# Mutating a minibinder against a Leptospira HTH domain protein

The target is an HTH domain protein from Leptospira interrogans.

Target sequence: MRADRLLSILLQLQAKGRISSRDLAKKLEVSERTIHRDMEALSASGIPVFAERGSKGGWELSEGYRTNLTGMKKEEIFSMILTSSTRIASDLGRKKI

Starting minibinder: SILMGLKTLGQAFYPILELAEGEEDDVPFVKRHTKKHHDVLKILGIDTSKVDEILEKLQNSTSTRETFRLAKEFMRKFIEIIEEEMN

Predicted structure:
Amino acid sequence: MRADRLLSILLQLQAKGRISSRDLAKKLEVSERTIHRDMEALSASGIPVFAERGSKGGWELSEGYRTNLTGMKKEEIFSMILTSSTRIASDLGRKKI
Amino acid sequence: SILMGLKTLGQAFYPILELAEGEEDDVPFVKRHTKKHHDVLKILGIDTSKVDEILEKLQNSTSTRETFRLAKEFMRKFIEIIEEEMN
């Protein structure tokens, strides 16, 4: 499920800000290599994901891009577009990872 | 703004469709997610005439290749519609 996974990565980065390849791989039930490949593909397509180095390693979206997406979370209409509806998922507490 | 957010998400979904093109397992997701974009236009009171036929063909498609082609065409026009609303 490549399209669903790629969108899920975007939504995780938007919601959490920064996530390691390891945590994404666990959540999405794929290898870390698959996550790295997905990130390279997203970046090459113009979606501004990038890795931070060091002890705070992980992936994040550019601040402006994330802000554009985050600002929409308060709108009920926006929740209709997101996969499981980010607003509904946030309200339900996301009990299954 | 809602329009900027819709544009940003649409600009992300289009290349995701290109990256996943041909993935049969994604077909139900592609149909559902594209329809959600159309539903949002309706709720916002935005004219959907440019994409109504595309959505109908997409929902009735039985070919993975045609599904992705139609979804990309829909999303390209969706982004244009949102940009027109922003001007």

Every structure and every effect on binding described here is a computed prediction, not a measurement.

## 1. G5P

Taken alone, G5P is predicted to bind about as tightly as the baseline, the best design so far, which for now is the starting sequence. The glycine, in the binder's first helix, only grazes target N68 and M72. Proline rests against target G71 instead, while binder H33 loses its hydrogen bond to the backbone of target I81. Proline often fits near the start of a helix, which may be why it is tolerated. The baseline keeps its glycine.

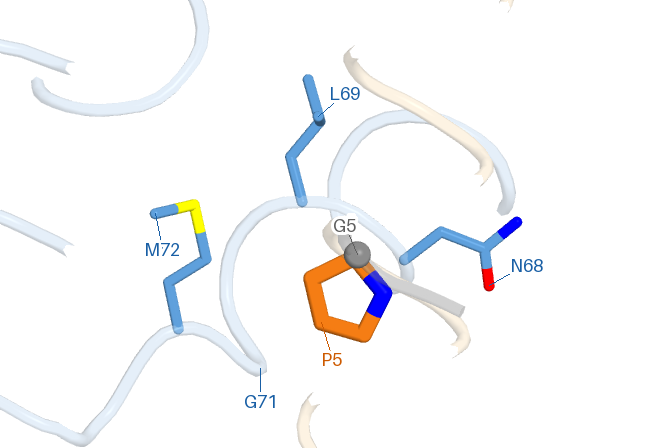
G5P near target N68, L69, G71 and M72, with the old side chain in gray, the new one in orange and target residues in blue, as in all the close-ups. Dashes in these pictures mark polar contacts in a single prediction; the text goes by what most predictions agree on, which may be fewer bonds.

## 2. A12L/D25I

The predicted consequence of A12L/D25I is a large loss of binding. In the baseline, binder A12 in helix 1 sits against target I47, and binder D25 in helix 2 against target M1. The mutant cannot be placed reliably on the target. Leucine may crowd a space sized for alanine, or isoleucine may suit position 25 poorly, but the two effects can't be separated. Neither mutation is kept.

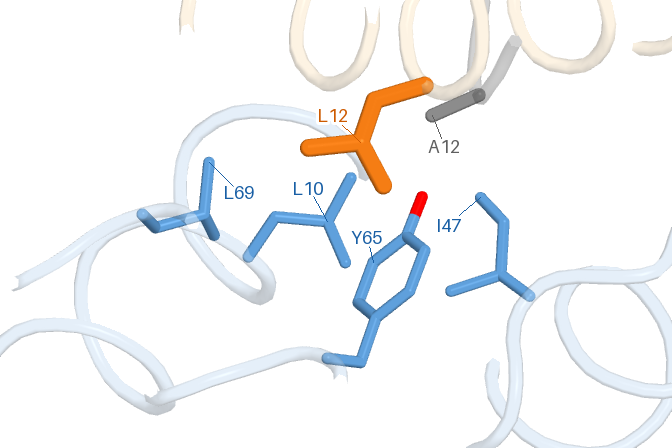
A12L with target L10, I47, Y65 and L69.

## 3. V40A

Next comes V40A, modelled to be about as tight a binder as the baseline. The valine in helix 2 makes hydrophobic contact with target I77 and I81. Alanine hardly reaches them, and binder H37 also loses touch with target I81. These contacts seem to contribute little, but trimming them gains nothing, so valine stays.

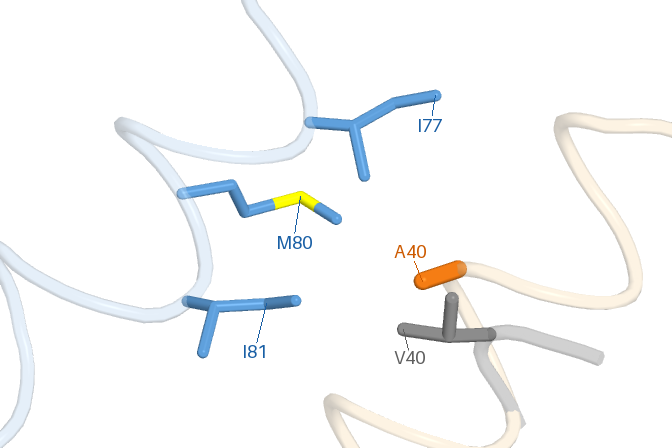
V40A with target I77, M80 and I81.

## 4. D26G

On its own, D26G is expected to bind far less tightly than the baseline. Binder D26, in helix 2, nestles against target M1, R2 and A3 and hydrogen-bonds to the backbone of target R2, A3 and D4. The first turn of a helix exposes backbone NH groups and carries a partial positive charge, so aspartate is a natural cap for this one. Glycine has no side chain to offer, which probably explains why no convincing complex emerges. Aspartate stays.

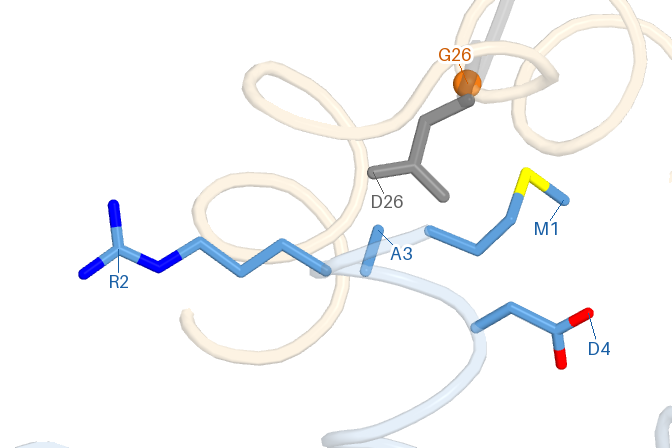
D26G laid onto the baseline's pose, with target M1, R2, A3 and D4.

## 5. I16A/E23D

For I16A/E23D, the computed effect on binding is a steep drop. Binder I16, in helix 1, fills a hydrophobic patch formed by target A3, L6 and L7, and E23, in the following loop, lies against target R2. With both shortened, the mutant has no dependable binding position. Lost hydrophobic bulk at 16 is a plausible cause, though the shorter acid at 23 could also matter. Both mutations are dropped.

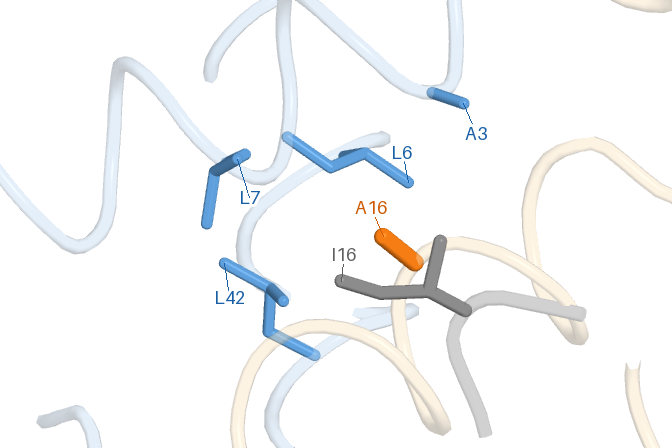
I16A with target A3, L6, L7 and L42.

## 6. R65K

With R65K, the binder is predicted to hold the target about as tightly as the baseline does. Neither arginine nor lysine at this helix 4 position makes lasting contact with the target. Even so, binder H33 loses its bond to the backbone of target I81, and binder K36 and H37 slip off that residue. Contacts around target I81 can apparently come and go with little consequence. The baseline is unchanged.

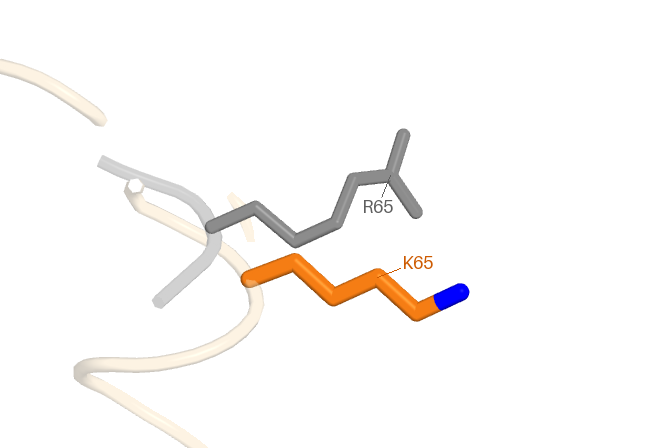
R65K, with no target residue close enough to be drawn.

## 7. D26S

D26S by itself is predicted to bind much more weakly than the baseline. Serine still hydrogen-bonds to the backbone of target R2 and A3, but gives up the bond to target D4 and the aspartate's close fit. Binder E23 picks up bonds to the backbone of target M1 and R2, while binder H33 and H37 lose contacts with target I81. A small, neutral hydroxyl seems a poor substitute for a carboxylate at this helix end, so the mutation is discarded.

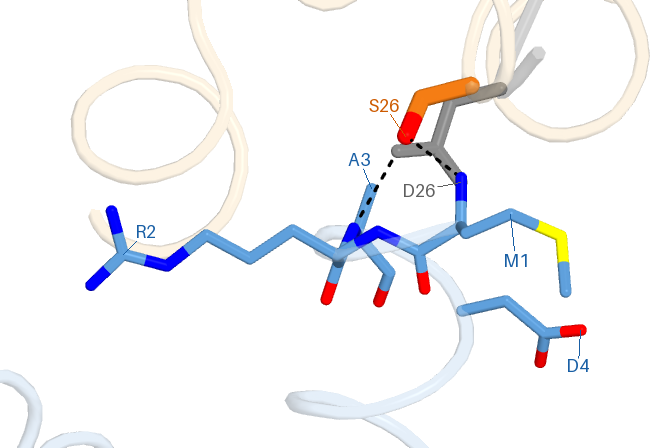
D26S with target M1, R2, A3 and D4.

## 8. F29L

The modelled result of F29L is a loss of binding. The phenylalanine in helix 2 covers target A3, D4 and L7. Leucine keeps target D4 and touches S85, but leaves A3 and L7, and binder D26 loses its close contact with target R2. The broad aromatic ring probably spans this surface better than a smaller, branched side chain can. Phenylalanine stays.

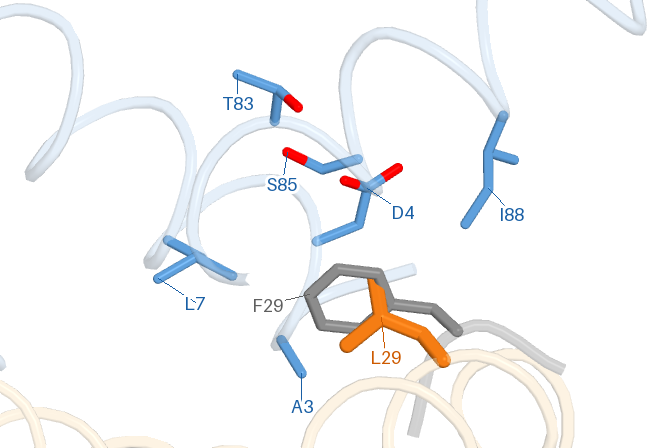
F29L with target A3, D4, L7, T83, S85 and I88.

## 9. D26F

Putting in D26F gives what is expected to be a far looser binder than the baseline, with no trustworthy placement on the target. Phenylalanine can't accept the aspartate's hydrogen bonds from the backbone of target R2, A3 and D4. Tiny, polar and bulky replacements have now all fared badly, which suggests that the site wants the carboxylate itself. The baseline retains D26.

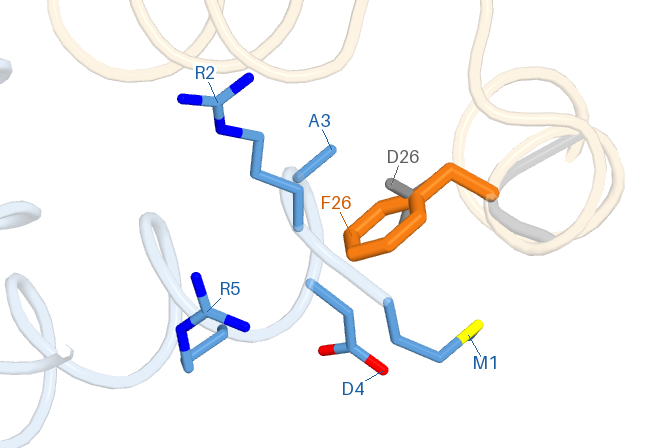
D26F laid onto the baseline's pose, with target M1, R2, A3, D4 and R5.

## 10. L9N

Taken alone, L9N is predicted to weaken binding greatly. Binder L9, in helix 1, tucks in among target M72, I81 and L82, all hydrophobic. Asparagine is not much smaller, but its amide would be buried with few partners for hydrogen bonding. That penalty may be why the mutant finds no reliable fit. Leucine stays.

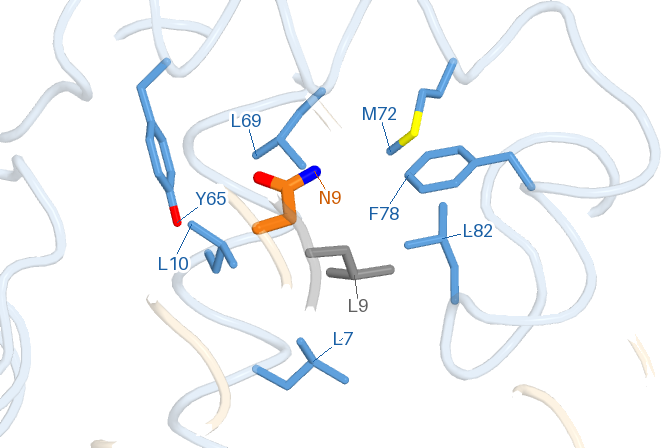
L9N laid onto the baseline's pose, with target L7, L10, Y65, L69, M72, F78 and L82.

## 11. K36N

For K36N, the predicted consequence is a gain in binding. The lysine in helix 2 lies across target M80 and I81 and hydrogen-bonds to the backbone of target T83. Asparagine bonds instead to the backbone of target M80 and to target S84. Elsewhere, binder I16 reaches target L42, and binder H33 lets go of target I81. A short amide may suit the end of this target helix better than a long, flexible lysine. This mutant becomes the baseline.

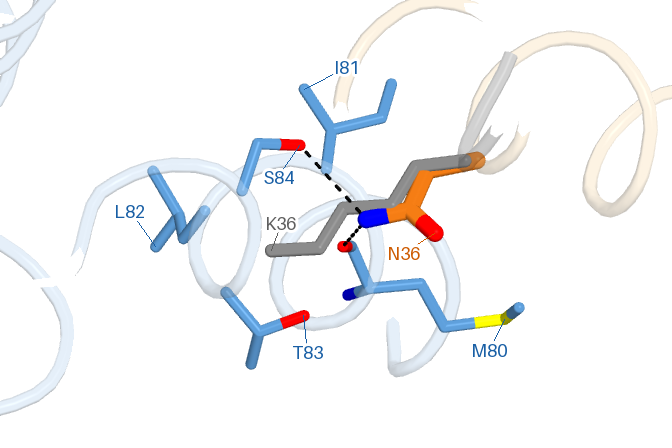
K36N with target M80, I81, L82, T83 and S84.

## 12. H33N

H33N yields a binder computed to be much looser than the new baseline. The histidine in helix 2 touches target L7 and S84 and hydrogen-bonds to S84. Asparagine preserves the bond and the contact with target S84 but misses L7, and binder F29 loses target S85. The hydrogen bond alone appears insufficient, and the ring may be needed to bridge these two parts of the target. Histidine stays.

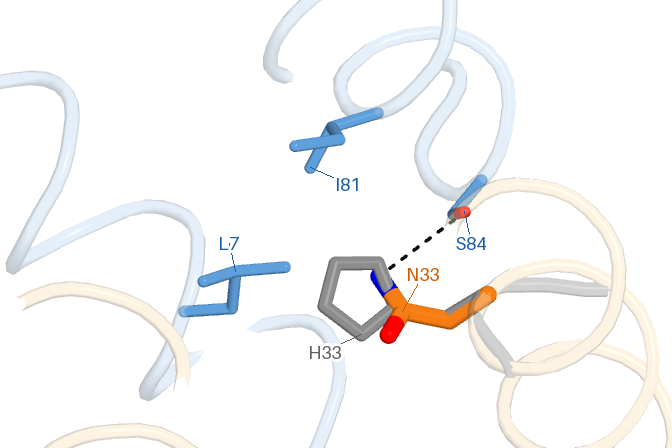
H33N with target L7, I81 and S84.

## 13. P15I

On its own, P15I is predicted to bind more tightly than the baseline. In this baseline, the proline in helix 1 only brushes target S45 and I47, whereas isoleucine settles against both. Binder L19 gains target L42, E23 gains target M1, and D26 forms a salt bridge with target R2. In exchange, binder I16 leaves target L42, D26 leaves target M1, and L19 loses its backbone bond to target R2. Better hydrophobic contact is a likely cause, and removing a mid-helix proline may also help. The baseline now carries P15I/K36N.

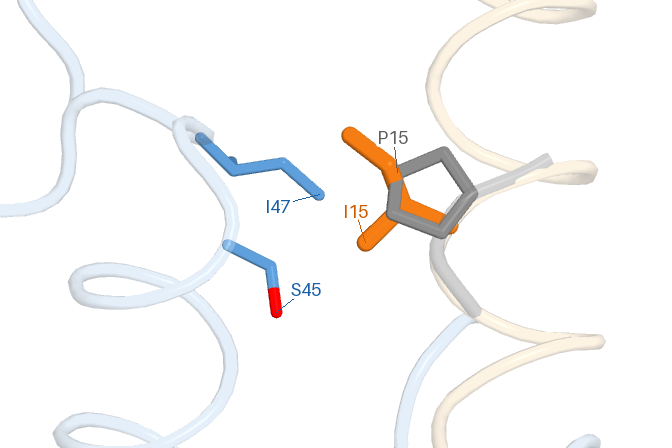
P15I with target S45 and I47.

## 14. N36K/V40A

The computed effect of N36K/V40A on binding is essentially nil. Binder N36 currently hydrogen-bonds to the backbone of target M80 and I81, while the restored lysine simply leans on target I81 and S84. Alanine at 40 skims target I77, where valine met both I77 and I81, and binder H33 and H37 lose contacts with target I81. The contacts don't explain why undoing K36N costs nothing here. Its benefit may depend on the surrounding sequence. The baseline keeps N36 and V40.

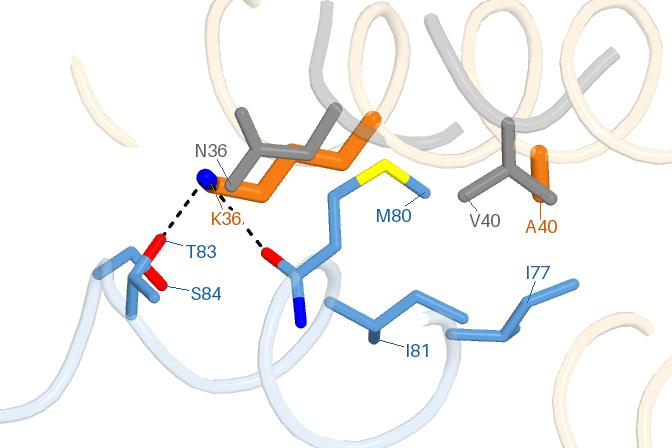
N36K/V40A with target I77, M80, I81, T83 and S84.

## 15. A20R

With A20R, the binder is modelled as far looser than the baseline, and no credible bound arrangement appears. The alanine in helix 1 sits directly against target A3. Arginine probably has too little room there, and it would bring a positive charge close to target R2 and the start of the target's first helix. Alanine stays.

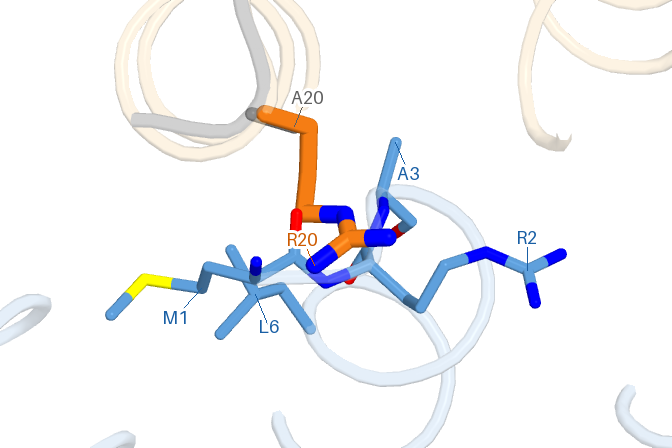
A20R laid onto the baseline's pose, with target M1, R2, A3 and L6.

## 16. V40A

Tried alone on the current baseline, V40A is expected to bind about equally well. Alanine makes only glancing contact with target I77, M80 and I81, in place of valine's firmer hold on I77 and I81. Farther off, binder L19 and D26 regain backbone hydrogen bonds with target R2, and D26 returns to target M1. Binder D26 loses its salt bridge, L9 leaves target L69, and E23 leaves target M1. Position 40 again looks forgiving, and valine is retained.

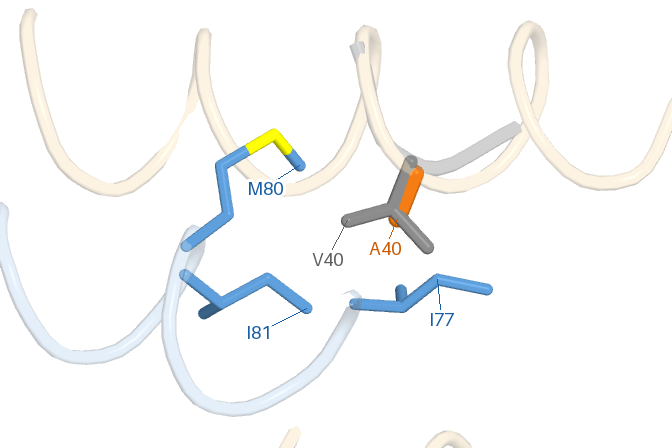
V40A with target I77, M80 and I81.

## 17. G5P/D25E

G5P/D25E brings a predicted gain in binding. Binder G5 only grazes target N68, L69 and M72, while proline now sits against target L69 and F78. Position 25 stays peripheral, trading a faint contact with target R2 for one with target M1. Binder I2 and L6 also reach target F78, and binder L19 recovers its backbone bond to target R2. Contacts are lost between binder L6 and target M72, binder L9 and target L69, and binder E23 and target M1.

The hydrophobic cluster around target F78 could explain the gain. However, G5P made no difference on the starting design and D25E has not been tried alone, so neither can take the credit. Both are carried forward.

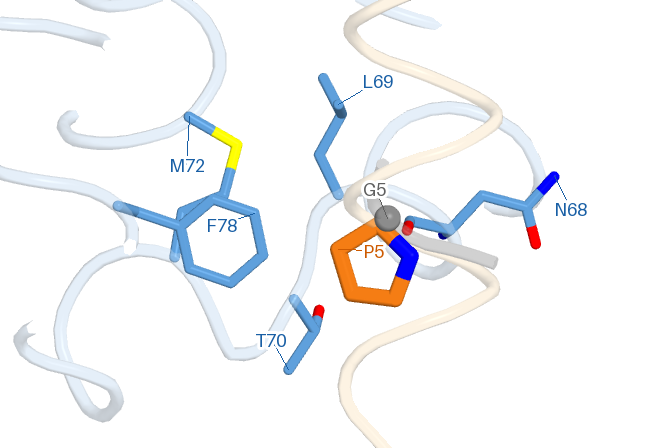
G5P with target N68, L69, T70, M72 and F78.

## The resulting design

The best design overall carries G5P/P15I/D25E/K36N. It is predicted to bind far more tightly than the starting design, with a confidently modelled interface.

Final sequence: SILMPLKTLGQAFYIILELAEGEEEDVPFVKRHTKNHHDVLKILGIDTSKVDEILEKLQNSTSTRETFRLAKEFMRKFIEIIEEEMN

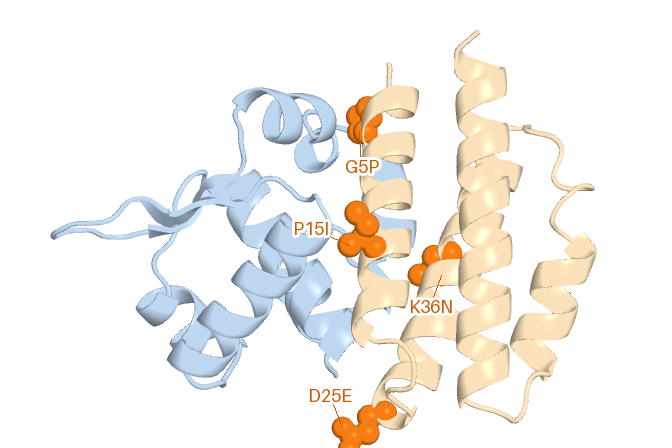
The whole final complex, with the target in pale blue, the binder in pale orange and the side chains that differ from the start as orange spheres.

## What this target wants

The predictions favor an aspartate at binder position 26, capping the target's first helix at R2 and A3. Glycine, serine and phenylalanine all fall well short. They also favor rings in helix 2: F29 over target A3, D4 and L7, and H33 between target L7 and S84.

Along helix 1, the preference is for hydrophobic side chains, with leucine at 9 against target I81 and isoleucine at 15 against target S45 and I47. Binder I16 on target A3, L6 and L7 and a small residue at 12 look worth preserving, though each was changed only in a double mutant. The same caution applies to P5, which joins binder I2 and L6 around target F78 and was favored only alongside E25.

Asparagine at 36 supplies hydrogen bonds to the backbone of target M80 and I81, although its predicted advantage depends on context. Position 40 accepts valine or alanine, and position 65, away from the interface, accepts arginine or lysine. Above all, the predictions argue against removing the carboxylate at 26, putting a polar side chain at 9, shrinking the rings at 29 and 33, or replacing the small alanine at 20 with something bulky and positive.